# Substitutions in a minibinder against a Pseudomonas YcgL domain-containing protein

Target, a YcgL domain-containing protein from Pseudomonas: MKFKAKVYFNHQQFRALAIPEDSSLDLQPREVQQWIGPKVTEGERELDTNEQLIGFDPQRVWDDFQKKGWSGFEITSRSEGIP

Starting minibinder: QISSLGSNVFAVDESPSARDLLLNLYKIYKKNGMDEVQFNFVRMIFQRMSTRYLLRLLKAARKLAKSKKLSKEGRKFFKRIAEILEDVLEERMQ

Co-folded model of the target and the binder:
């Protein structure tokens, strides 16, 4: 399944948000807008559910789009994850 | 508190050797290509890594960028990765 997405990056909070191409950040729920934050860079990419990508799982993004209309990404540190 | 709304959580894993991590990135690049959206994810992943591990990655990336065992395309890819690592380290040290 191929589909287009807008992807917003907040490099200060290590978050990304994907939304459908025909949507906009202003149309997202307020909690989602607050979660991704105000200082973002925007990209656009066609996703394919059969691709292996860095950061994305395109199948998960597709499922999220069907269920809730957006897909959120968070990068966490595990540099000290084993005590 | 704004808890995590991300259904996709990527936990940075520093257990691989720097070389193994970099070669895995190259494998993904060779298979699928890498656009600016993908390089933004790479940058964000690096931004979450420890300084010590980033320095190991930079050393390995510079070595791979000069490797005669790689194609010109491969050396150019690792030069780009080294540049991103340098940018992340420079920003962190300000």
């Amino acid at each position: 399944m191929k589909f287009k997405a807008k992807v917003y990056f907040n490099h200060q909070q290590f978050r990304a948000l994907a939304i459908p191409e025909d949507s906009s950040l202003d149309l997202q729920p307020r909690e989602v807008q607050q979660w991704i934050g105000p200082k973002v860079t925007e990209g656009e990419r066609e996703l394919d559910t059969n691709e292996q990508l860095i950061g994305f799982d395109p199948q998960r993004v597709w499922d999220d789009f069907q269920k809730k209309g957006w897909s959120g990404f968070e990068i966490t540190s595990r540099s000290e994850g084993i005590p | 508190q704004i808890s995590s709304l991300g259904s996709n959580v990527f936990a940075v894993d520093e257990s691989p050797s720097a070389r193994d991590l970099l070669l895995n990135l190259y494998k993904i690049y060779k298979k699928n290509g890498m656009d600016e959206v993908q390089f933004n994810f790479v940058r964000m992943i690096f931004q979450r890594m420890s300084t010590r591990y980033l320095l190991r990655l930079l050393k390995a990336a510079r070595k791979l960028a000069k490797s005669k065992k790689l194609s010109k395309e491969g050396r150019k890819f690792f030069k780009r990765i080294a540049e991103i690592l340098e940018d992340v380290l420079e920003e962190r040290m300000q």

All structures are computed, and each outcome comes from comparing predicted interfaces rather than from measurement.

## 1. L25F+M44R

When L25F+M44R is introduced into the starting design, predicted binding declines. In helix 1, F25 meets target I54 as leucine does. In helix 2, M44 lies against target F9, H11, F14, R15 and I75; arginine keeps only F14 and I75, adding a hydrogen bond to the target's N10 backbone. A charge may suit this largely nonpolar patch poorly, though neither substitution is tested alone.

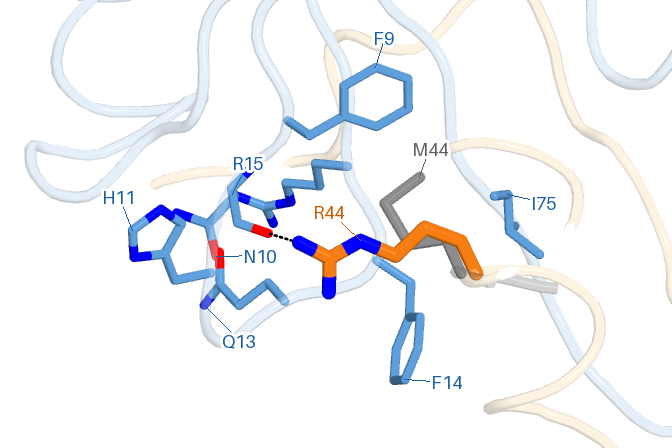
M44R near target F9, N10, F14 and I75, with the old side chain gray, the new one orange and target residues blue. Dashes in these pictures mark polar contacts in a single prediction; a bond that most other predictions lack is treated as absent in the text.

## 2. I28V+K31H+D35L

In this model, I28V+K31H+D35L appears to leave the binder worse at binding the target. V28 still reaches target I54, while H31 gives up a marginal contact with target Q52. Loop residue L35 touches target R45 but cannot form aspartate's salt bridge, a plausible contributor to the decline.

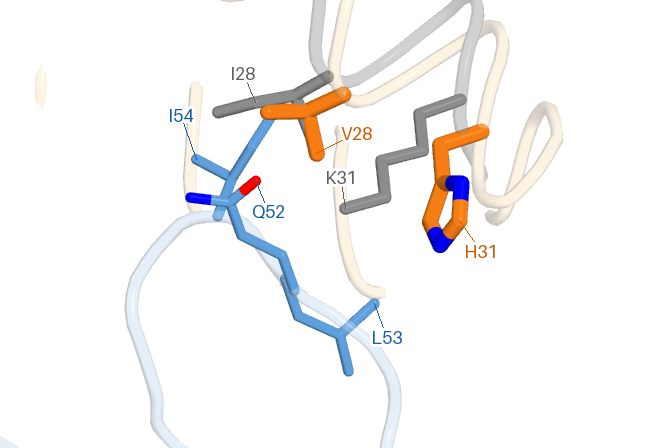
I28V and K31H beside target Q52, L53 and I54.

## 3. F10V

In the F10V variant, predicted recognition of the target is better. Either residue in strand 1 forms backbone hydrogen bonds with target E74 and T76 and rests on I75, so the contacts do not explain the gain. Valine's preference for β-strands may help. F10V is carried forward.

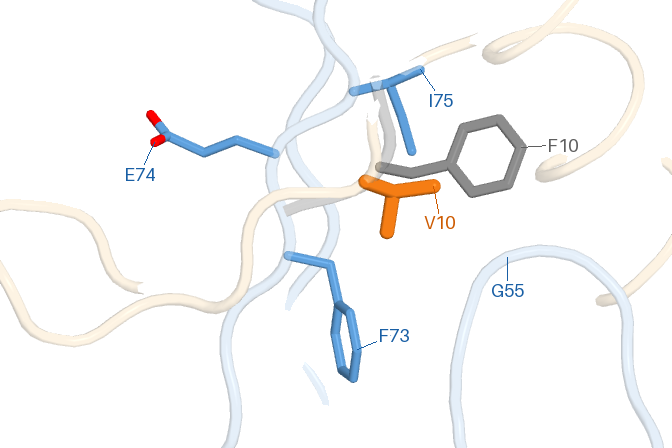
F10V with target G55, F73, E74 and I75.

## 4. S3A+V37A+M44L

The triple substitution S3A+V37A+M44L greatly weakens predicted binding relative to the best design so far. In helix 2, V37 fits among target V7, F9, G43, E44, R45 and F56, whereas alanine reaches only F9. L44 loses target R15, and A3 a faint contact with target E74. An underfilled pocket at binder position 37 is the likeliest cause, though it is not isolated.

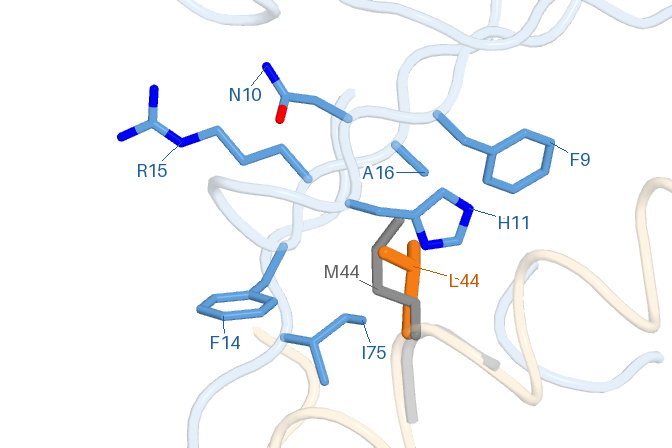
M44L among target F9, H11, F14, R15 and I75.

## 5. L5R

With L5R, the binder is predicted to hold the target about as firmly. Loop residue L5 covers target E31, W35 and W70, while arginine finds no stable partner. Binder I2 now meets target E31, perhaps compensating. The substitution is not kept.

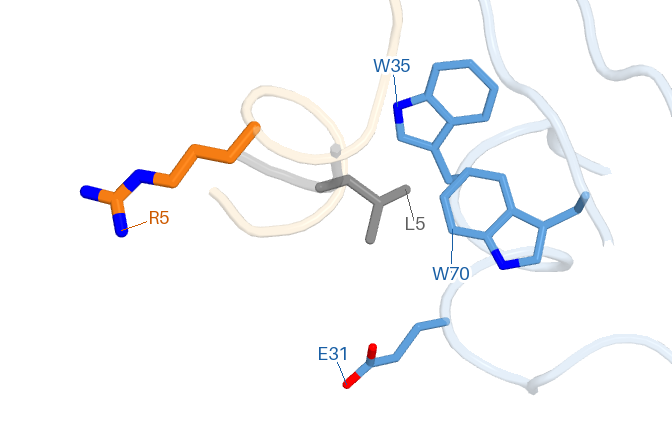
L5R near target E31, W35 and W70.

## 6. V10Y

When V10Y is introduced into the best design so far, modelled binding declines. Tyrosine preserves the pairing with target E74 and T76 and the contact with I75, but binder F41 loses touch with that isoleucine. Both aromatic residues tried here trail valine as single changes, suggesting that this strand position prefers a compact, β-branched side chain.

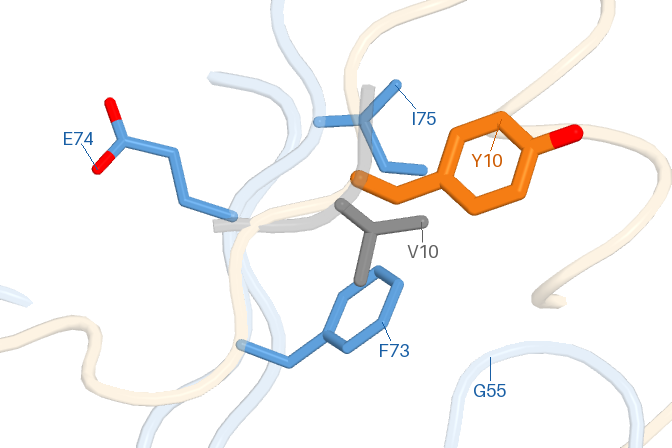
V10Y with target G55, F73, E74 and I75.

## 7. V12T

In this model, V12T appears to leave the binder far worse at binding the target. Just past strand 1, V12 makes a backbone hydrogen bond with target T76; threonine loses it and only grazes target R78. Binder N8 and F41 also lose target D64 and I75, respectively. Although similar in size, the more polar residue may unsettle the end of the strand pairing.

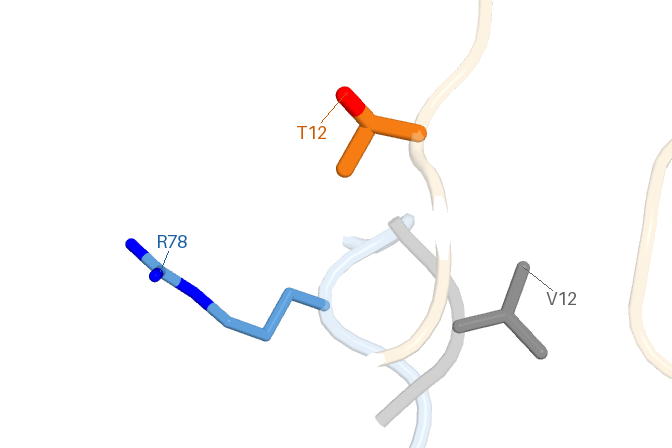
V12T near target R78, with the old binder laid onto the new pose.

## 8. N8L+Q38M

In the N8L+Q38M variant, predicted recognition is much poorer. In strand 1, L8 retains backbone pairing but lacks asparagine's side-chain hydrogen bonds to target D64, S71 and G72. In helix 2, M38 touches target R45 and L53 but loses glutamine's packing and hydrogen bond with target I54. Binder N32, M34 and V37 also shed contacts. Either missing amide could account for the drop.

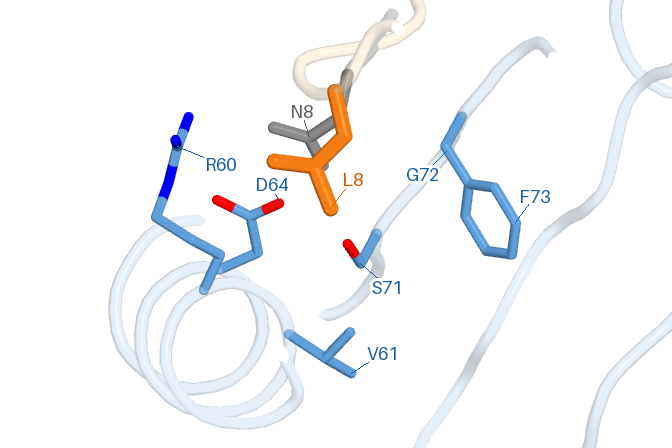
N8L among target R60, D64, S71, G72 and F73.

## 9. L25Y+M44L

The double substitution L25Y+M44L strengthens predicted binding. Y25 stays on target I54, and L44 keeps methionine's partners except target R15. Binder N40 and Q47 gain hydrogen bonds to target H11, which may contribute, but the effects of the substitutions cannot be separated. Both are carried forward.

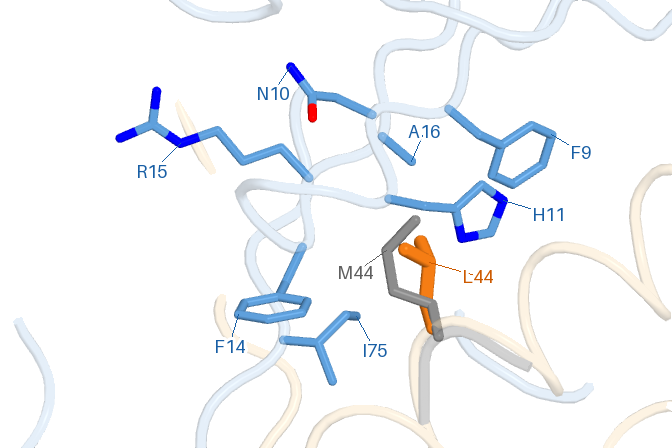
M44L beside target F9, H11, F14, R15 and I75.

## 10. F41L

With F41L, the binder is expected to hold the target less firmly. In helix 2, F41 spans target F9, A16, G55, F56 and F73. Leucine no longer reaches A16 or F73, suggesting that it is too short for this hydrophobic hollow. Binder N40 also loses its hydrogen bond to target H11.

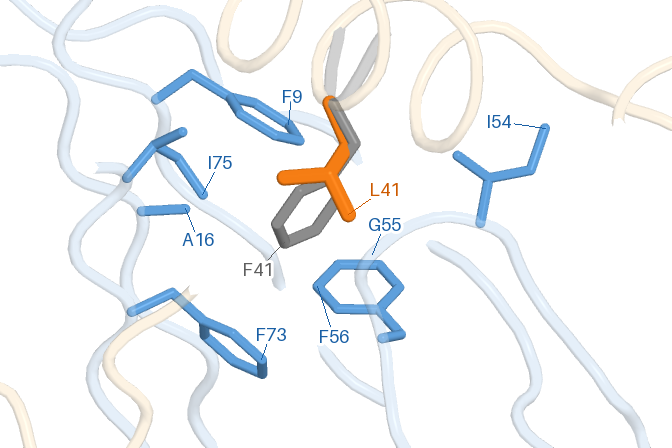
F41L among target F9, A16, G55, F56 and F73.

## 11. F41M

When F41M is introduced into the best design so far, predicted binding improves. Like leucine, methionine gives up target A16 and the bond from binder N40 to target H11. However, it retains target F73, and binder V10 gains target G55. A long, flexible side chain may fit the hollow better than a rigid ring or a short branch. F41M is carried forward.

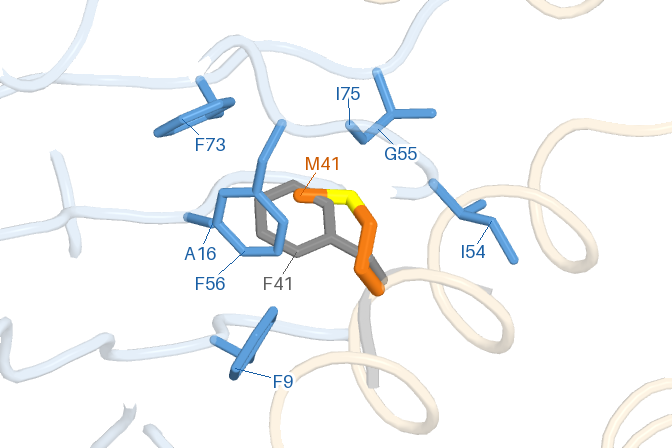
F41M among target F9, A16, G55, F56 and F73.

## 12. L5S+N8H+V10Y

In this model, L5S+N8H+V10Y appears to leave the binder no better or worse at binding. S5 abandons the patch around target W35 and W70, which binder S7 and I2 now touch. H8 trades side-chain hydrogen bonds with target S71 and G72 for bonding to D64, and Y10 loses target G55. Backbone pairing persists at both positions. The earlier cost of V10Y may be offset in this setting, but none of these substitutions is kept.

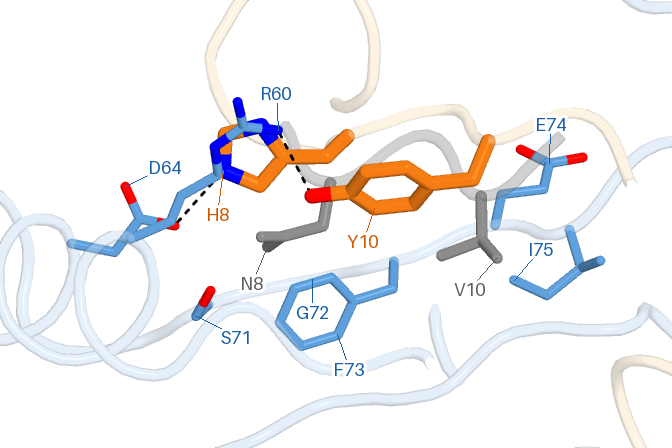
N8H and V10Y along target D64, S71, G72, F73, E74 and I75.

## 13. I2H+V9T

In the I2H+V9T variant, predicted recognition is essentially unchanged. Near the N-terminus, H2 loses isoleucine's contact with target W35, while T9 in strand 1 settles more closely on target T76. These changes may be minor or may cancel, and the pair is not kept.

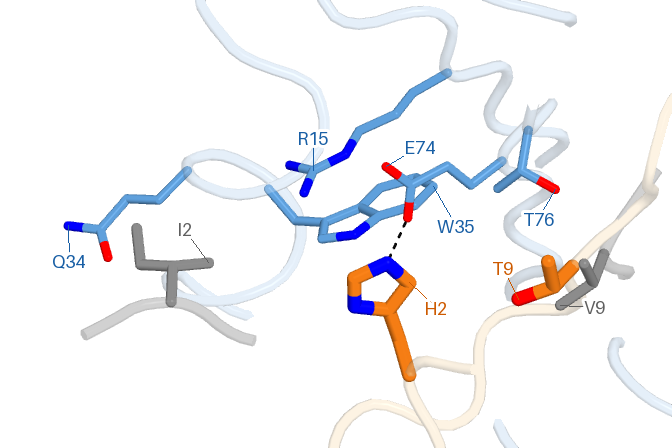
V9T and I2H with target W35, E74 and T76.

## 14. A11E

The strand substitution A11E leaves predicted binding about as it is. Alanine only brushes target T76 and R78; glutamate lies against R78 without forming a salt bridge. Contacts rearrange around binder G6, S7 and N8 with no apparent net benefit, and alanine stays.

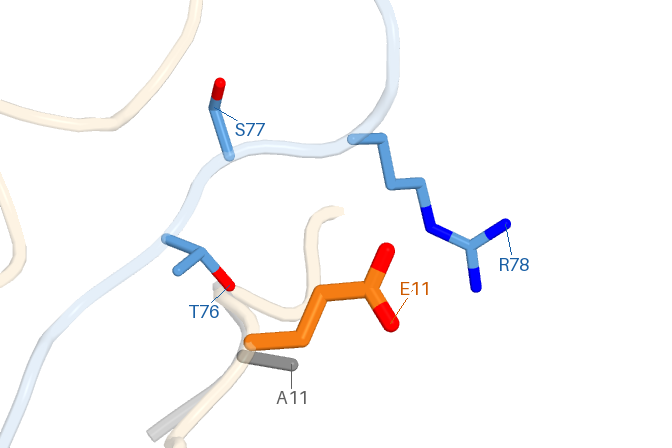
A11E beside target T76, S77 and R78.

## 15. I2H+Y29M+L44M

With I2H+Y29M+L44M, the binder is predicted to hold the target more firmly. In helix 1, M29 reaches target I54, where tyrosine has no lasting contact. M44 adds target N10 and R15, while H2 again loses target W35. Binder M41 loses target F73, so that contact seems dispensable here. Broader packing by M29 and M44 may explain the gain, though neither is isolated. All three substitutions are carried forward.

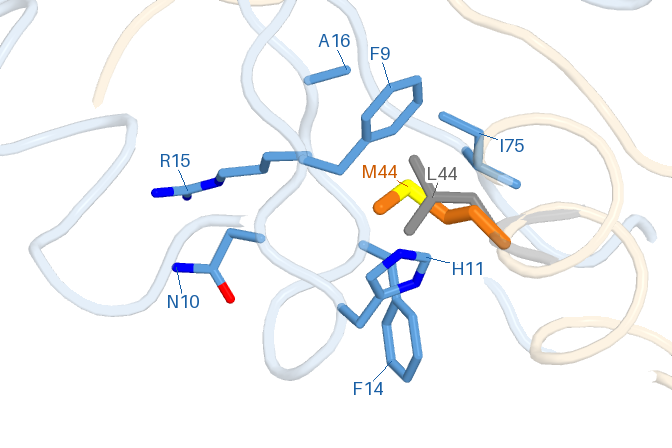
L44M among target F9, N10, H11, F14, R15 and I75.

## 16. D35Y

When D35Y is introduced into the best design so far, computed binding declines. Tyrosine still touches target R45, but the salt bridge disappears and no other contact changes. Consistent with design 2, this suggests that packing cannot replace the negative charge in this binder loop.

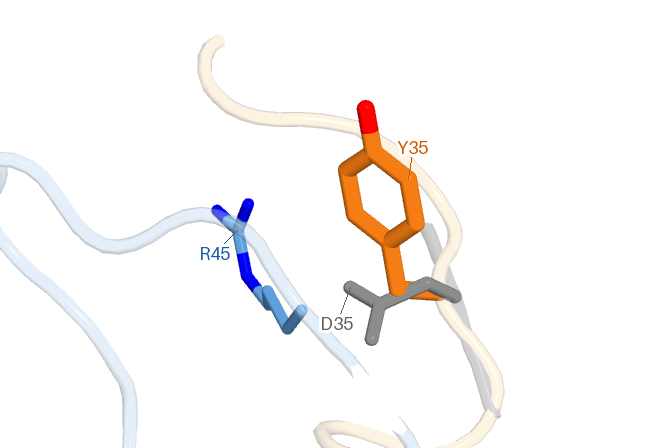
D35Y beside target R45.

## 17. N8H+E14L+R48K

In this model, N8H+E14L+R48K appears to leave the binder worse at binding the target. H8 keeps most of asparagine's contacts, and loop residue L14 merely skims target S79. In helix 2, K48 loses arginine's hydrogen bond to the target I75 backbone and its contact with S77. Binder Q47 also loses its bond to the target H11 backbone. The missing guanidinium group is a plausible but unproven cause.

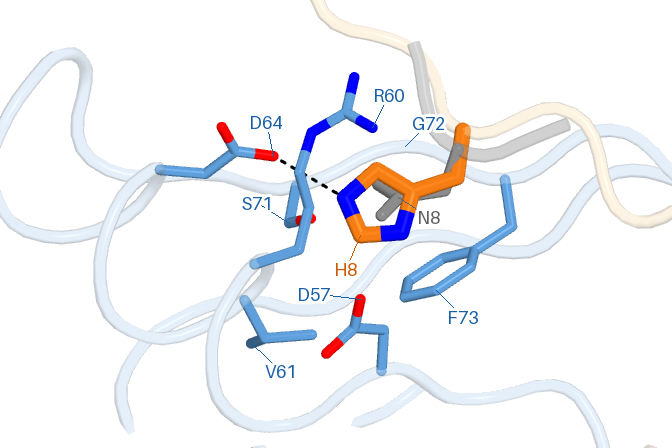
N8H among target R60, D64, S71, G72 and F73.

## Final design and the target's preferences

The best design overall is design 15, which differs from the start by I2H+F10V+L25Y+Y29M+F41M. It is predicted to bind far better, and its interface is modelled with confidence.

Final sequence: QHSSLGSNVVAVDESPSARDLLLNYYKIMKKNGMDEVQFNMVRMIFQRMSTRYLLRLLKAARKLAKSKKLSKEGRKFFKRIAEILEDVLEERMQ

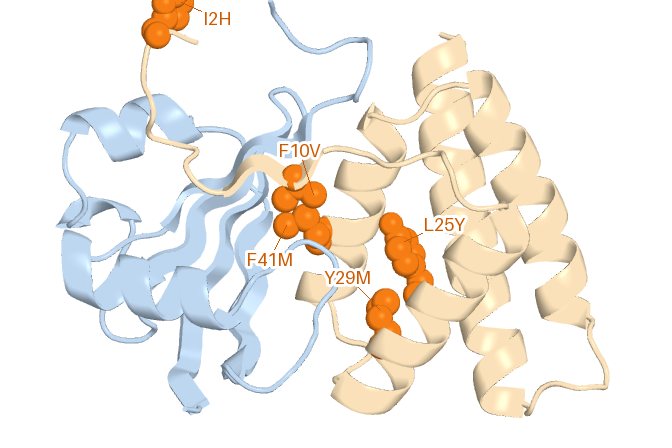
The final complex, with the target pale blue, the binder pale orange and side chains that differ from the start as orange spheres.

The predictions favor a binder strand paired with target G72 to T76, with valine at binder positions 10 and 12 and probably a hydrogen-bonding residue at 8. Helix 2 covers the hydrophobic surface around target F9, F14, F56 and I75, where the favored set is valine at binder position 37, flexible methionine at 41 and a nonpolar residue at 44. Binder Y25, I28 and M29 gather around target I54.

Among polar contacts, the predictions favor binder D35 opposite target R45 and, on evidence from combined substitutions only, binder Q38 and R48 bonded to the target backbone. Binder positions 2, 5, 9 and 11 appear tolerant. Single substitutions argue against an aromatic residue at 10, threonine at 12, leucine at 41 and loss of the charge at 35. Combined ones caution against alanine at 37, arginine at 44 and removing the amides at 8 and 38 together.